# Shaping a nanobody against a C4 zinc finger protein

The target was a topoisomerase DNA-binding C4 zinc finger domain-containing protein from Eubacteriales.

Target sequence: MNEFIREGWQDCDNCGKEYLVRKVKYPITDSAHTINCPYCYAIVGKVPKGTDDYDLLTKEEMLRRQEDYNSRPECPECGKKMVIREGYSKFWGCSNFPTCNGSRKIQE

Starting nanobody, numbered sequentially along the chain: QVQLVESGGGLVQAGGSLRLSCAASGSTFYLIFMGWYRQAPGKQRELVAVIKRSGRTNYADSVEGRSTISSDNAKNTVYLQLSSLKPEDTAVYYCNAIEPEFGNPYDYIHYWGQGTQVTVSS

Predicted structure:
């Protein structure tokens, strides 16, 4: 019987530091495995066989991710954040591609 | 942002081997999965292999036993070793990296390289 993994901020039982758990999708079925504290690497949960997995973040990692996300341009078509894509040359493409085809030139 | 550059493709005889490389640059800290996909002419792009930040790997059935994905974290580089190559392995091979979207963990951002051609002659 696999232990239920709770999303959100939690304290590590081994080192006492607070980390964030986020559920993510894996592109293929993986076997059951463990997840570890991002600070001390102690086992903090078990993931059952399937396509669900988890991203475990320190506070510093979360702040860095928030800053990077906030620095990205918004899609002119739908308002979602954009990512670098490459066609004939590099450009900003909508993160909701192909549902949204918004694009921007990379400003040098 | 993350940029991916593949290398190592080429023309090879059936039964031969190739090692593909994918160098990642930019904000690679947030990547949770990297992997390889391939697309033959007239076919859909298909998963070949994937590696997690933890080092866990998974392979598509079509290449299991004939491929090995690995990473060199010091160089932010992921490798795909292909062996016992067959003409049906001919395709453009694309490096892929996945970043979870900040506000919605069920959505994620794909980064793709330009692709590298692998051609296996009989």
């Amino acid at each position: 019987m696999n232990e239920f993994i709770r999303e959100g901020w939690q304290d590590c039982d081994n080192c006492g530091k607070e980390y964030l758990v986020r559920k993510v999708k894996y592109p293929i079925t993986d076997s059951a495995h463990t997840i570890n504290c991002p600070y001390c690497y102690a086992i903090v949960g078990k993931v059952p066989k399937g396509t669900d997995d988890y991203d475990l973040l320190t506070k510093e990692e979360m702040l860095r991710r928030q800053e990077d996300y906030n620095s990205r341009p918004e899609c002119p078509e739908c308002g979602k954040k954009m990512v670098i894509r490459e066609g004939y040359s590099k450009f900003w493409g909508c993160s909701n591609f192909p549902t949204c085809n918004g694009s921007r030139k990379i400003q040098e | 942002q993350v940029q991916l550059v593949e290398s190592g493709g080429g023309l090879v005889q059936a039964g031969g081997s190739l090692r593909l490389s994918c160098a990642a640059s930019g904000s690679t800290f947030y990547l949770i999965f990297m992997g390889w996909y391939r697309q033959a002419p007239g076919k859909q792009r298909e998963l070949v292999a994937v590696i997690k930040r933890s080092g866990r790997t998974n392979y598509a059935d079509s290449v299991e036993g004939r491929s090995t994905i690995s990473s060199d974290n010091a160089k932010n580089t992921v490798y795909l070793q292909l062996s016992s190559l067959k003409p049906e392995d001919t395709a453009v091979y694309y490096c892929n990296a996945i970043e979870p979207e900040f506000g919605n963990p069920y959505d994620y951002i794909h980064y793709w390289g330009q692709g590298t051609q692998v051609t296996v002659s009989s």

All structures and binding effects described here were computed, not measured.

## CDR1 and the target's helix

The first mutant combined F29->I, Y30->G and I32->L. In the starting nanobody, F29 lay against target E61 and R64, Y30 against R64, R65 and D68, and I32 against V24 and D55. The trio was predicted to improve binding and became the running best. I29 now touched target R64 and R65, L32 kept the same partners, and G30 gave up tyrosine's hydrogen bonds to the helix backbone. Less bulk may suit this helix, though no mutation was tested alone.

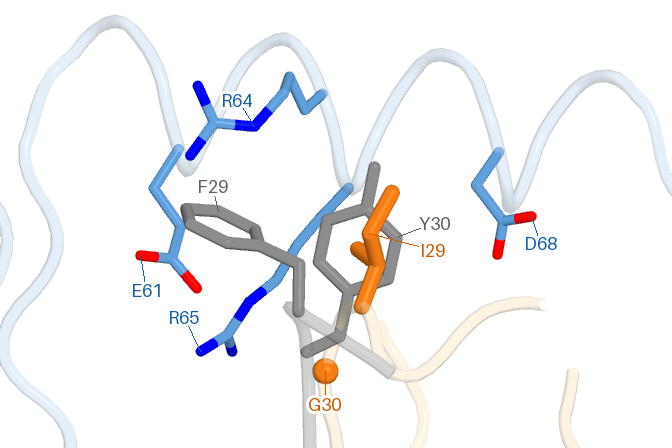
Y30->G and F29->I beside target E61, R64, R65 and D68, with old side chains gray, new ones orange and target residues blue. In every panel, a dashed line is a polar contact in that particular model; a bond that most other predictions lack is treated as absent in the text.

## CDR2 and the loop from Y26 to D30

Next came K52->R, P105->T and Y108->F. Binder K52 had rested on target Y26 and formed salt bridges with D30 and D53, while P105 touched target R22 and Y108 touched K25. Computed binding went down. The nanobody shifted, leaving R52 against target I28 and D30 without either bridge, a plausible cause. T105 added contacts with target K23 and V24, and F108 moved to P27.

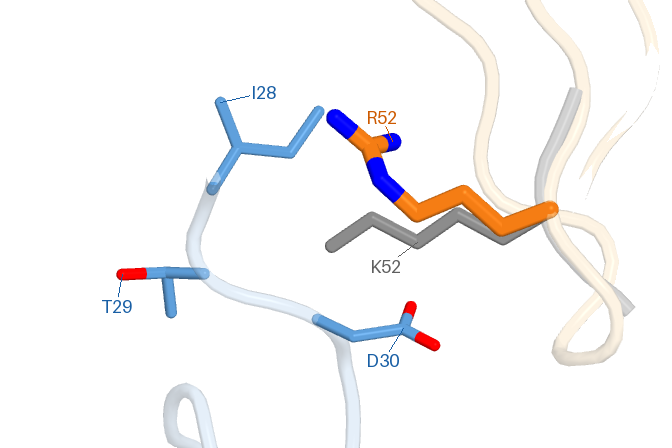
K52->R near target I28, T29 and D30, with the old binder overlaid on the new pose.

K52->M alone replaced the lysine bridging target D30 and D53 with a neutral chain of similar length. It was expected to reduce affinity. The pose moved, and methionine settled against target I28 and D30, suggesting that length could not substitute for charge.

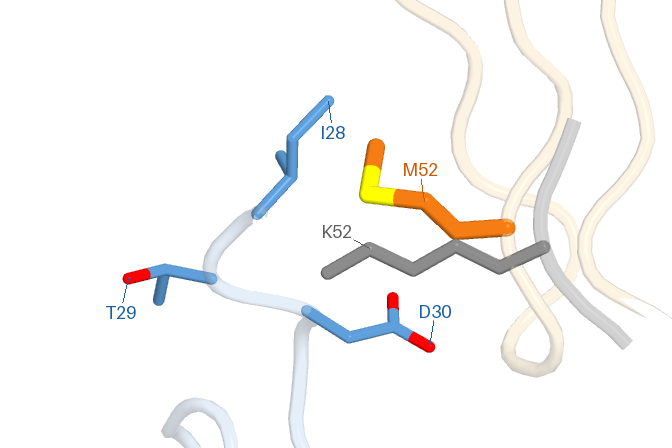
K52->M near target I28, T29 and D30, with the old binder overlaid on the new pose.

Another mutant joined I29->Y and F33->Y to K52->R, again at the bridging lysine. I29 had touched target R64 and R65, and F33 had covered K25, Y26 and P27. The result was a large predicted loss. Y29 only grazed the helix, Y33 stayed on target Y26 and P27, and R52 kept both salt bridges, so those bridges alone were apparently not enough.

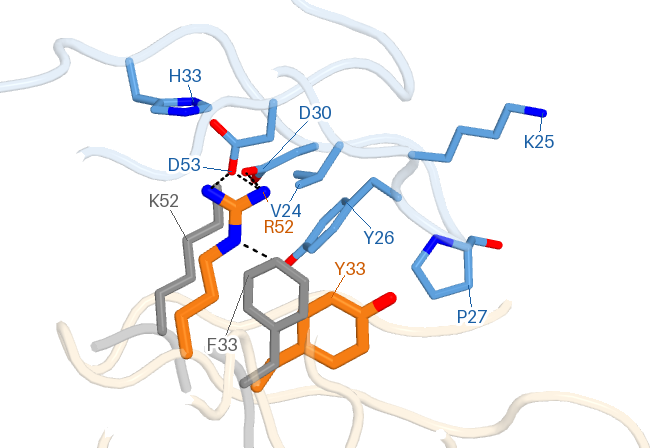
K52->R and F33->Y among target Y26, P27, D30 and D53.

K52->R was then made by itself, at the contact with target Y26, D30 and D53. Computed binding fell sharply. Arginine bridged only to D30, and binder V50 lost contact with target Y26. Its broad, flat tip probably fitted this site less well than lysine's compact amine.

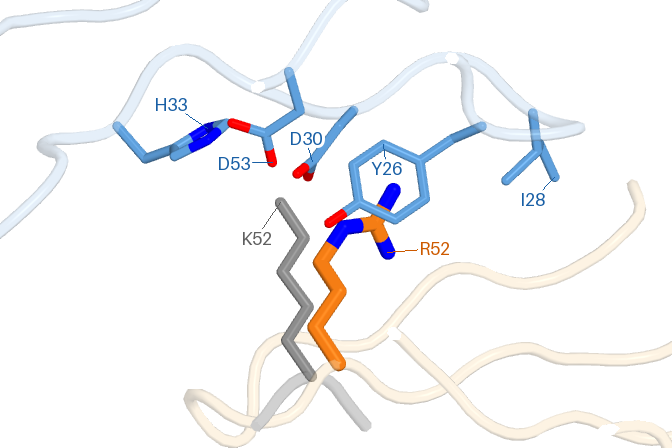
K52->R among target Y26, I28, D30, H33 and D53.

N58->D changed an asparagine that hydrogen-bonded to target Y26 and D30 and leaned on I28. This was predicted to impair binding. In a shifted pose, D58 lost both bonds and merely brushed I28. Aspartate lacks asparagine's hydrogen-bond donor, and its charge may have repelled target D30.

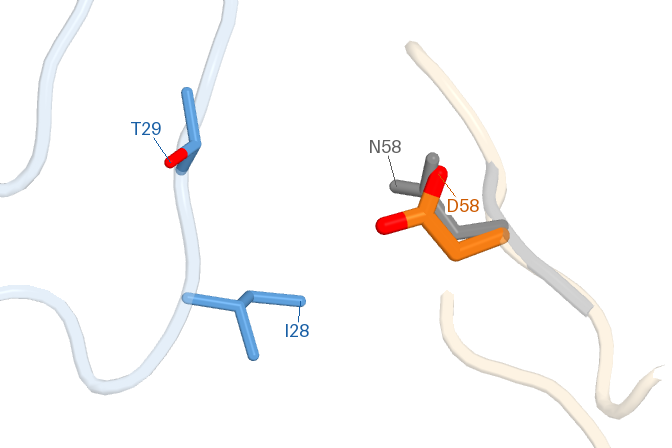
N58->D near target I28 and T29, with the old binder overlaid on the new pose.

## CDR1 and CDR3 along the target's strands

G30->V, L32->N and Y106->S came together. G30 had skimmed target R65, L32 had touched V24 and D55, and Y106 had contacted K23 and hydrogen-bonded to E7. The combination was expected to reduce affinity. V30's backbone bonded to target R65 and N32 to D55, while S106 had no lasting partner. The new bonds may not have repaid the lost nonpolar contact.

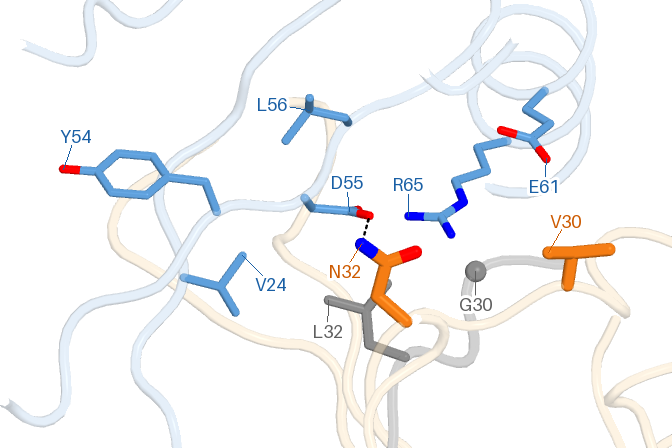
L32->N and G30->V near target V24, D55, E61 and R65.

On its own, Y106->S removed the ring that reached target E7 and K23. Computed binding was essentially unchanged, and the running best kept its tyrosine. Serine made no steady contact, so those interactions seemed dispensable, pointing to binder position 30 or 32 for the preceding loss.

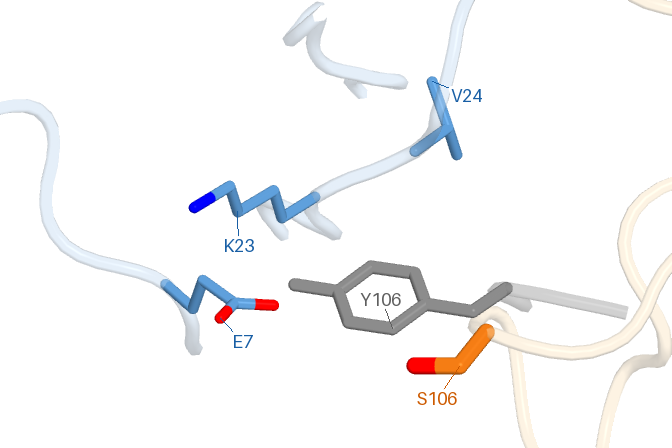
Y106->S beside target E7, K23 and V24.

The next mutant carried F33->Y, E101->G and Y108->Q. F33 had lain across target K25 to P27, E101 had hydrogen-bonded to R22 and Y69, and Y108 to the backbone of K25. A predicted gain made this the running best. Y33 added a hydrogen bond to target D53, while G101 and Q108 preserved the bonds to R22 and K25. The new hydroxyl may have helped, but its effect was not separated from the other mutations.

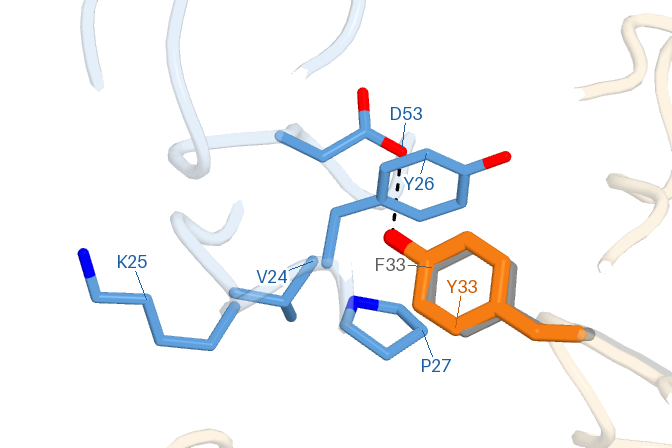
F33->Y beside target V24, K25, Y26, P27 and D53.

## The center and edges of the interface

Y59->L, G101->R and F102->W followed. Y59 had hardly reached target I28, G101's backbone had bonded to R22, and F102 had nestled against M62, R65, Q66 and Y69. Predicted affinity stayed about level, and the mutations were not kept. W102 added target L57, and R101 bonded to S95 but approached the positive K80, so benefits and costs may have cancelled.

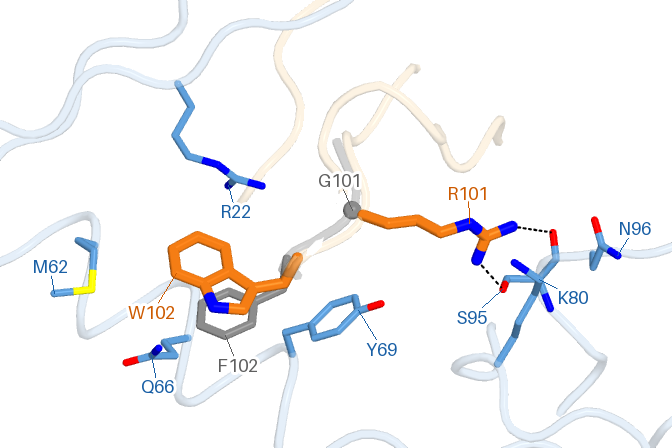
F102->W and G101->R near target R22, M62, Q66, Y69, K80 and S95.

G30->D, N58->Y and P100->W altered the glycine near target R65, the asparagine bonded to Y26 and D30, and a proline on V24. Computed binding dropped steeply. Binder D30 paired with target R65 but sat near the negative D68, W100 spread onto Y26, and Y58 retained only I28. Losing asparagine's hydrogen bonds, along with binder Y33's bond to target D53, probably contributed.

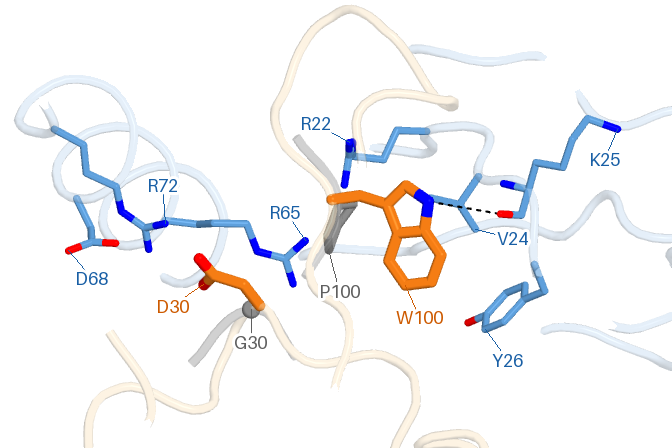
P100->W and G30->D near target V24, Y26, R65 and D68.

I109->L reshaped a CDR3 side chain that touched target V83 and S95. It was expected to enhance affinity and joined the running best. Leucine kept both partners and also reached target Y69 and R72. Moving the branch one carbon outward apparently filled this patch better without adding bulk.

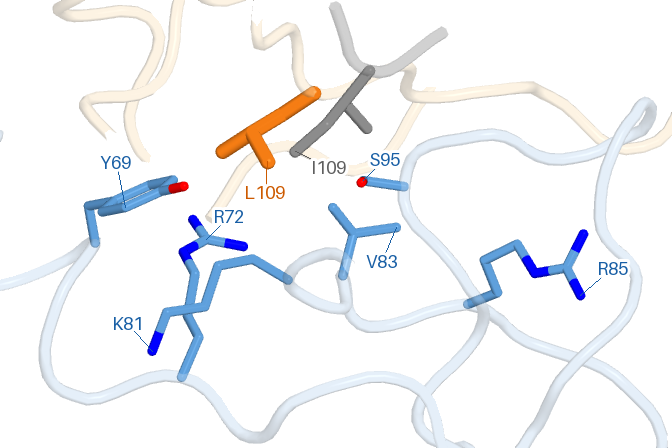
I109->L among target Y69, R72, V83 and S95.

N58->T, Y59->L and Y106->W were tried next. N58 still bonded to target Y26 and D30, Y59 grazed I28, and Y106 now lay on V24 and K25. The mutant was predicted to impair binding severely. Neither T58 nor L59 held a steady contact, and W106 kept only target K25. Since positions 59 and 106 had tolerated changes, the missing asparagine was the likeliest cause.

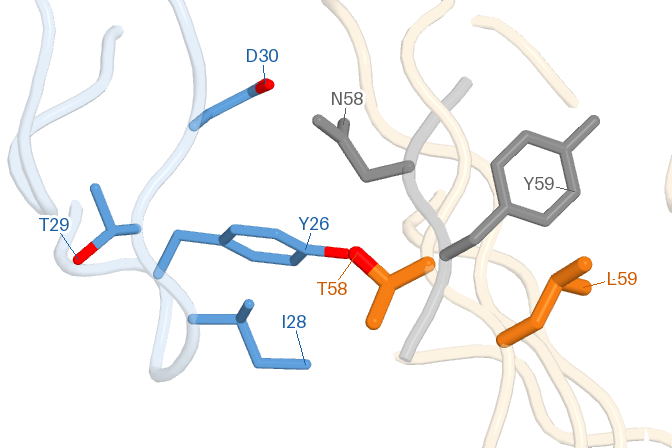
N58->T and Y59->L beside target Y26, I28, T29 and D30.

K52->V shortened the residue that touched target Y26, bridged D30 and D53, and now also bonded to H33. A large predicted loss followed. Valine retained only Y26, presumably because it had neither the reach nor the charge to engage the acids.

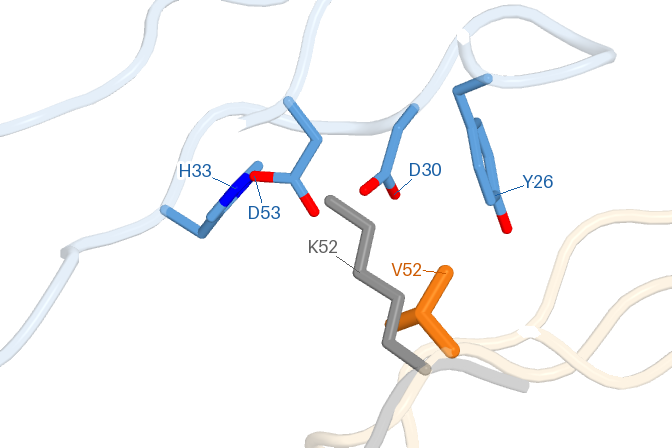
K52->V among target Y26, D30, H33 and D53.

Within CDR3, G103->V, Y106->Q and Y111->V were combined. G103's backbone had bonded to target Y69, Y106 had touched V24 and K25, and Y111 had bonded to R72 while resting on V83. Computed binding declined. V103 scarcely reached target R22, and the other two lost steady contact. Any of these losses could have been responsible.

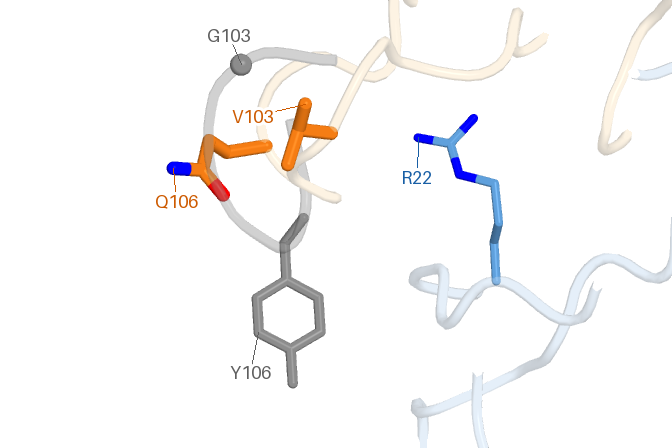
Y106->Q and G103->V near target R22, with the old binder overlaid on the new pose.

Y33->L replaced the ring that lay on target Y26 and P27 and hydrogen-bonded to D53. This was expected to reduce affinity greatly. Leucine still touched Y26 and P27 but no longer reached D53, suggesting that the ring, its hydroxyl or both mattered.

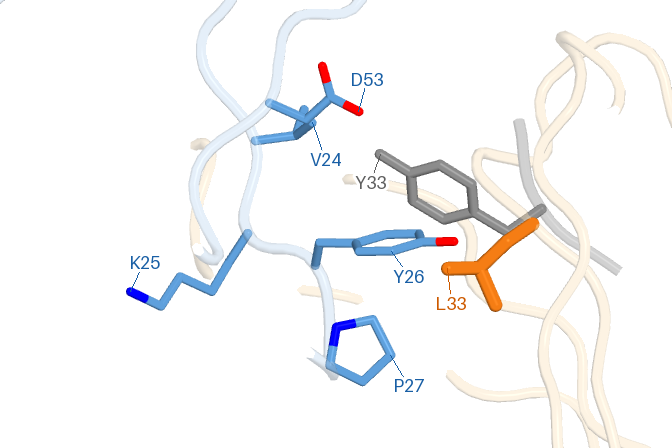
Y33->L beside target V24, K25, Y26, P27 and D53.

## The whole interface

The overall best design carried F29->I, Y30->G, I32->L, F33->Y, E101->G, Y108->Q and I109->L, for a large predicted gain over the start.

Final sequence: QVQLVESGGGLVQAGGSLRLSCAASGSTIGLLYMGWYRQAPGKQRELVAVIKRSGRTNYADSVEGRSTISSDNAKNTVYLQLSSLKPEDTAVYYCNAIEPGFGNPYDQLHYWGQGTQVTVSS

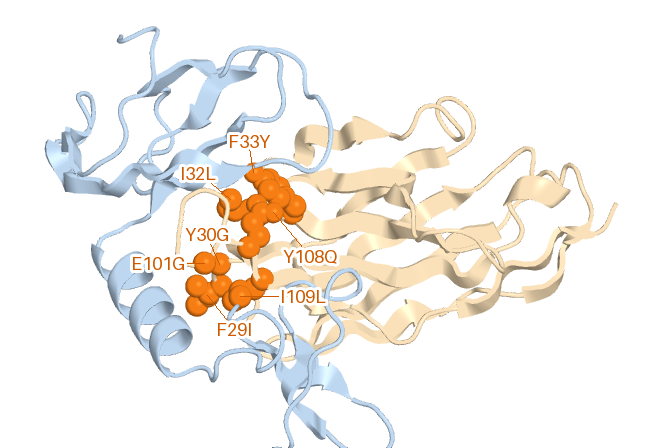
The final complex, with the target pale blue, the binder pale orange and side chains that differ from the start as orange spheres.

The predictions favored a precise fit around target Y26, D30 and D53. The binder supplied it with lysine at 52 to bridge both acids, asparagine at 58 to hydrogen-bond to the loop, and tyrosine at 33 to cover Y26 and P27 while reaching D53. On a second patch, around target Y69, R72, V83 and S95, they preferred leucine to isoleucine at binder position 109. Smaller residues at binder positions 29, 30, 101 and 108 were favored only as parts of combinations, and position 106 tolerated serine.

The changes to avoid, by these predictions, were replacing binder K52, even with arginine, putting an acid at 58 or otherwise giving up its amide, and trading the ring at 33 for leucine.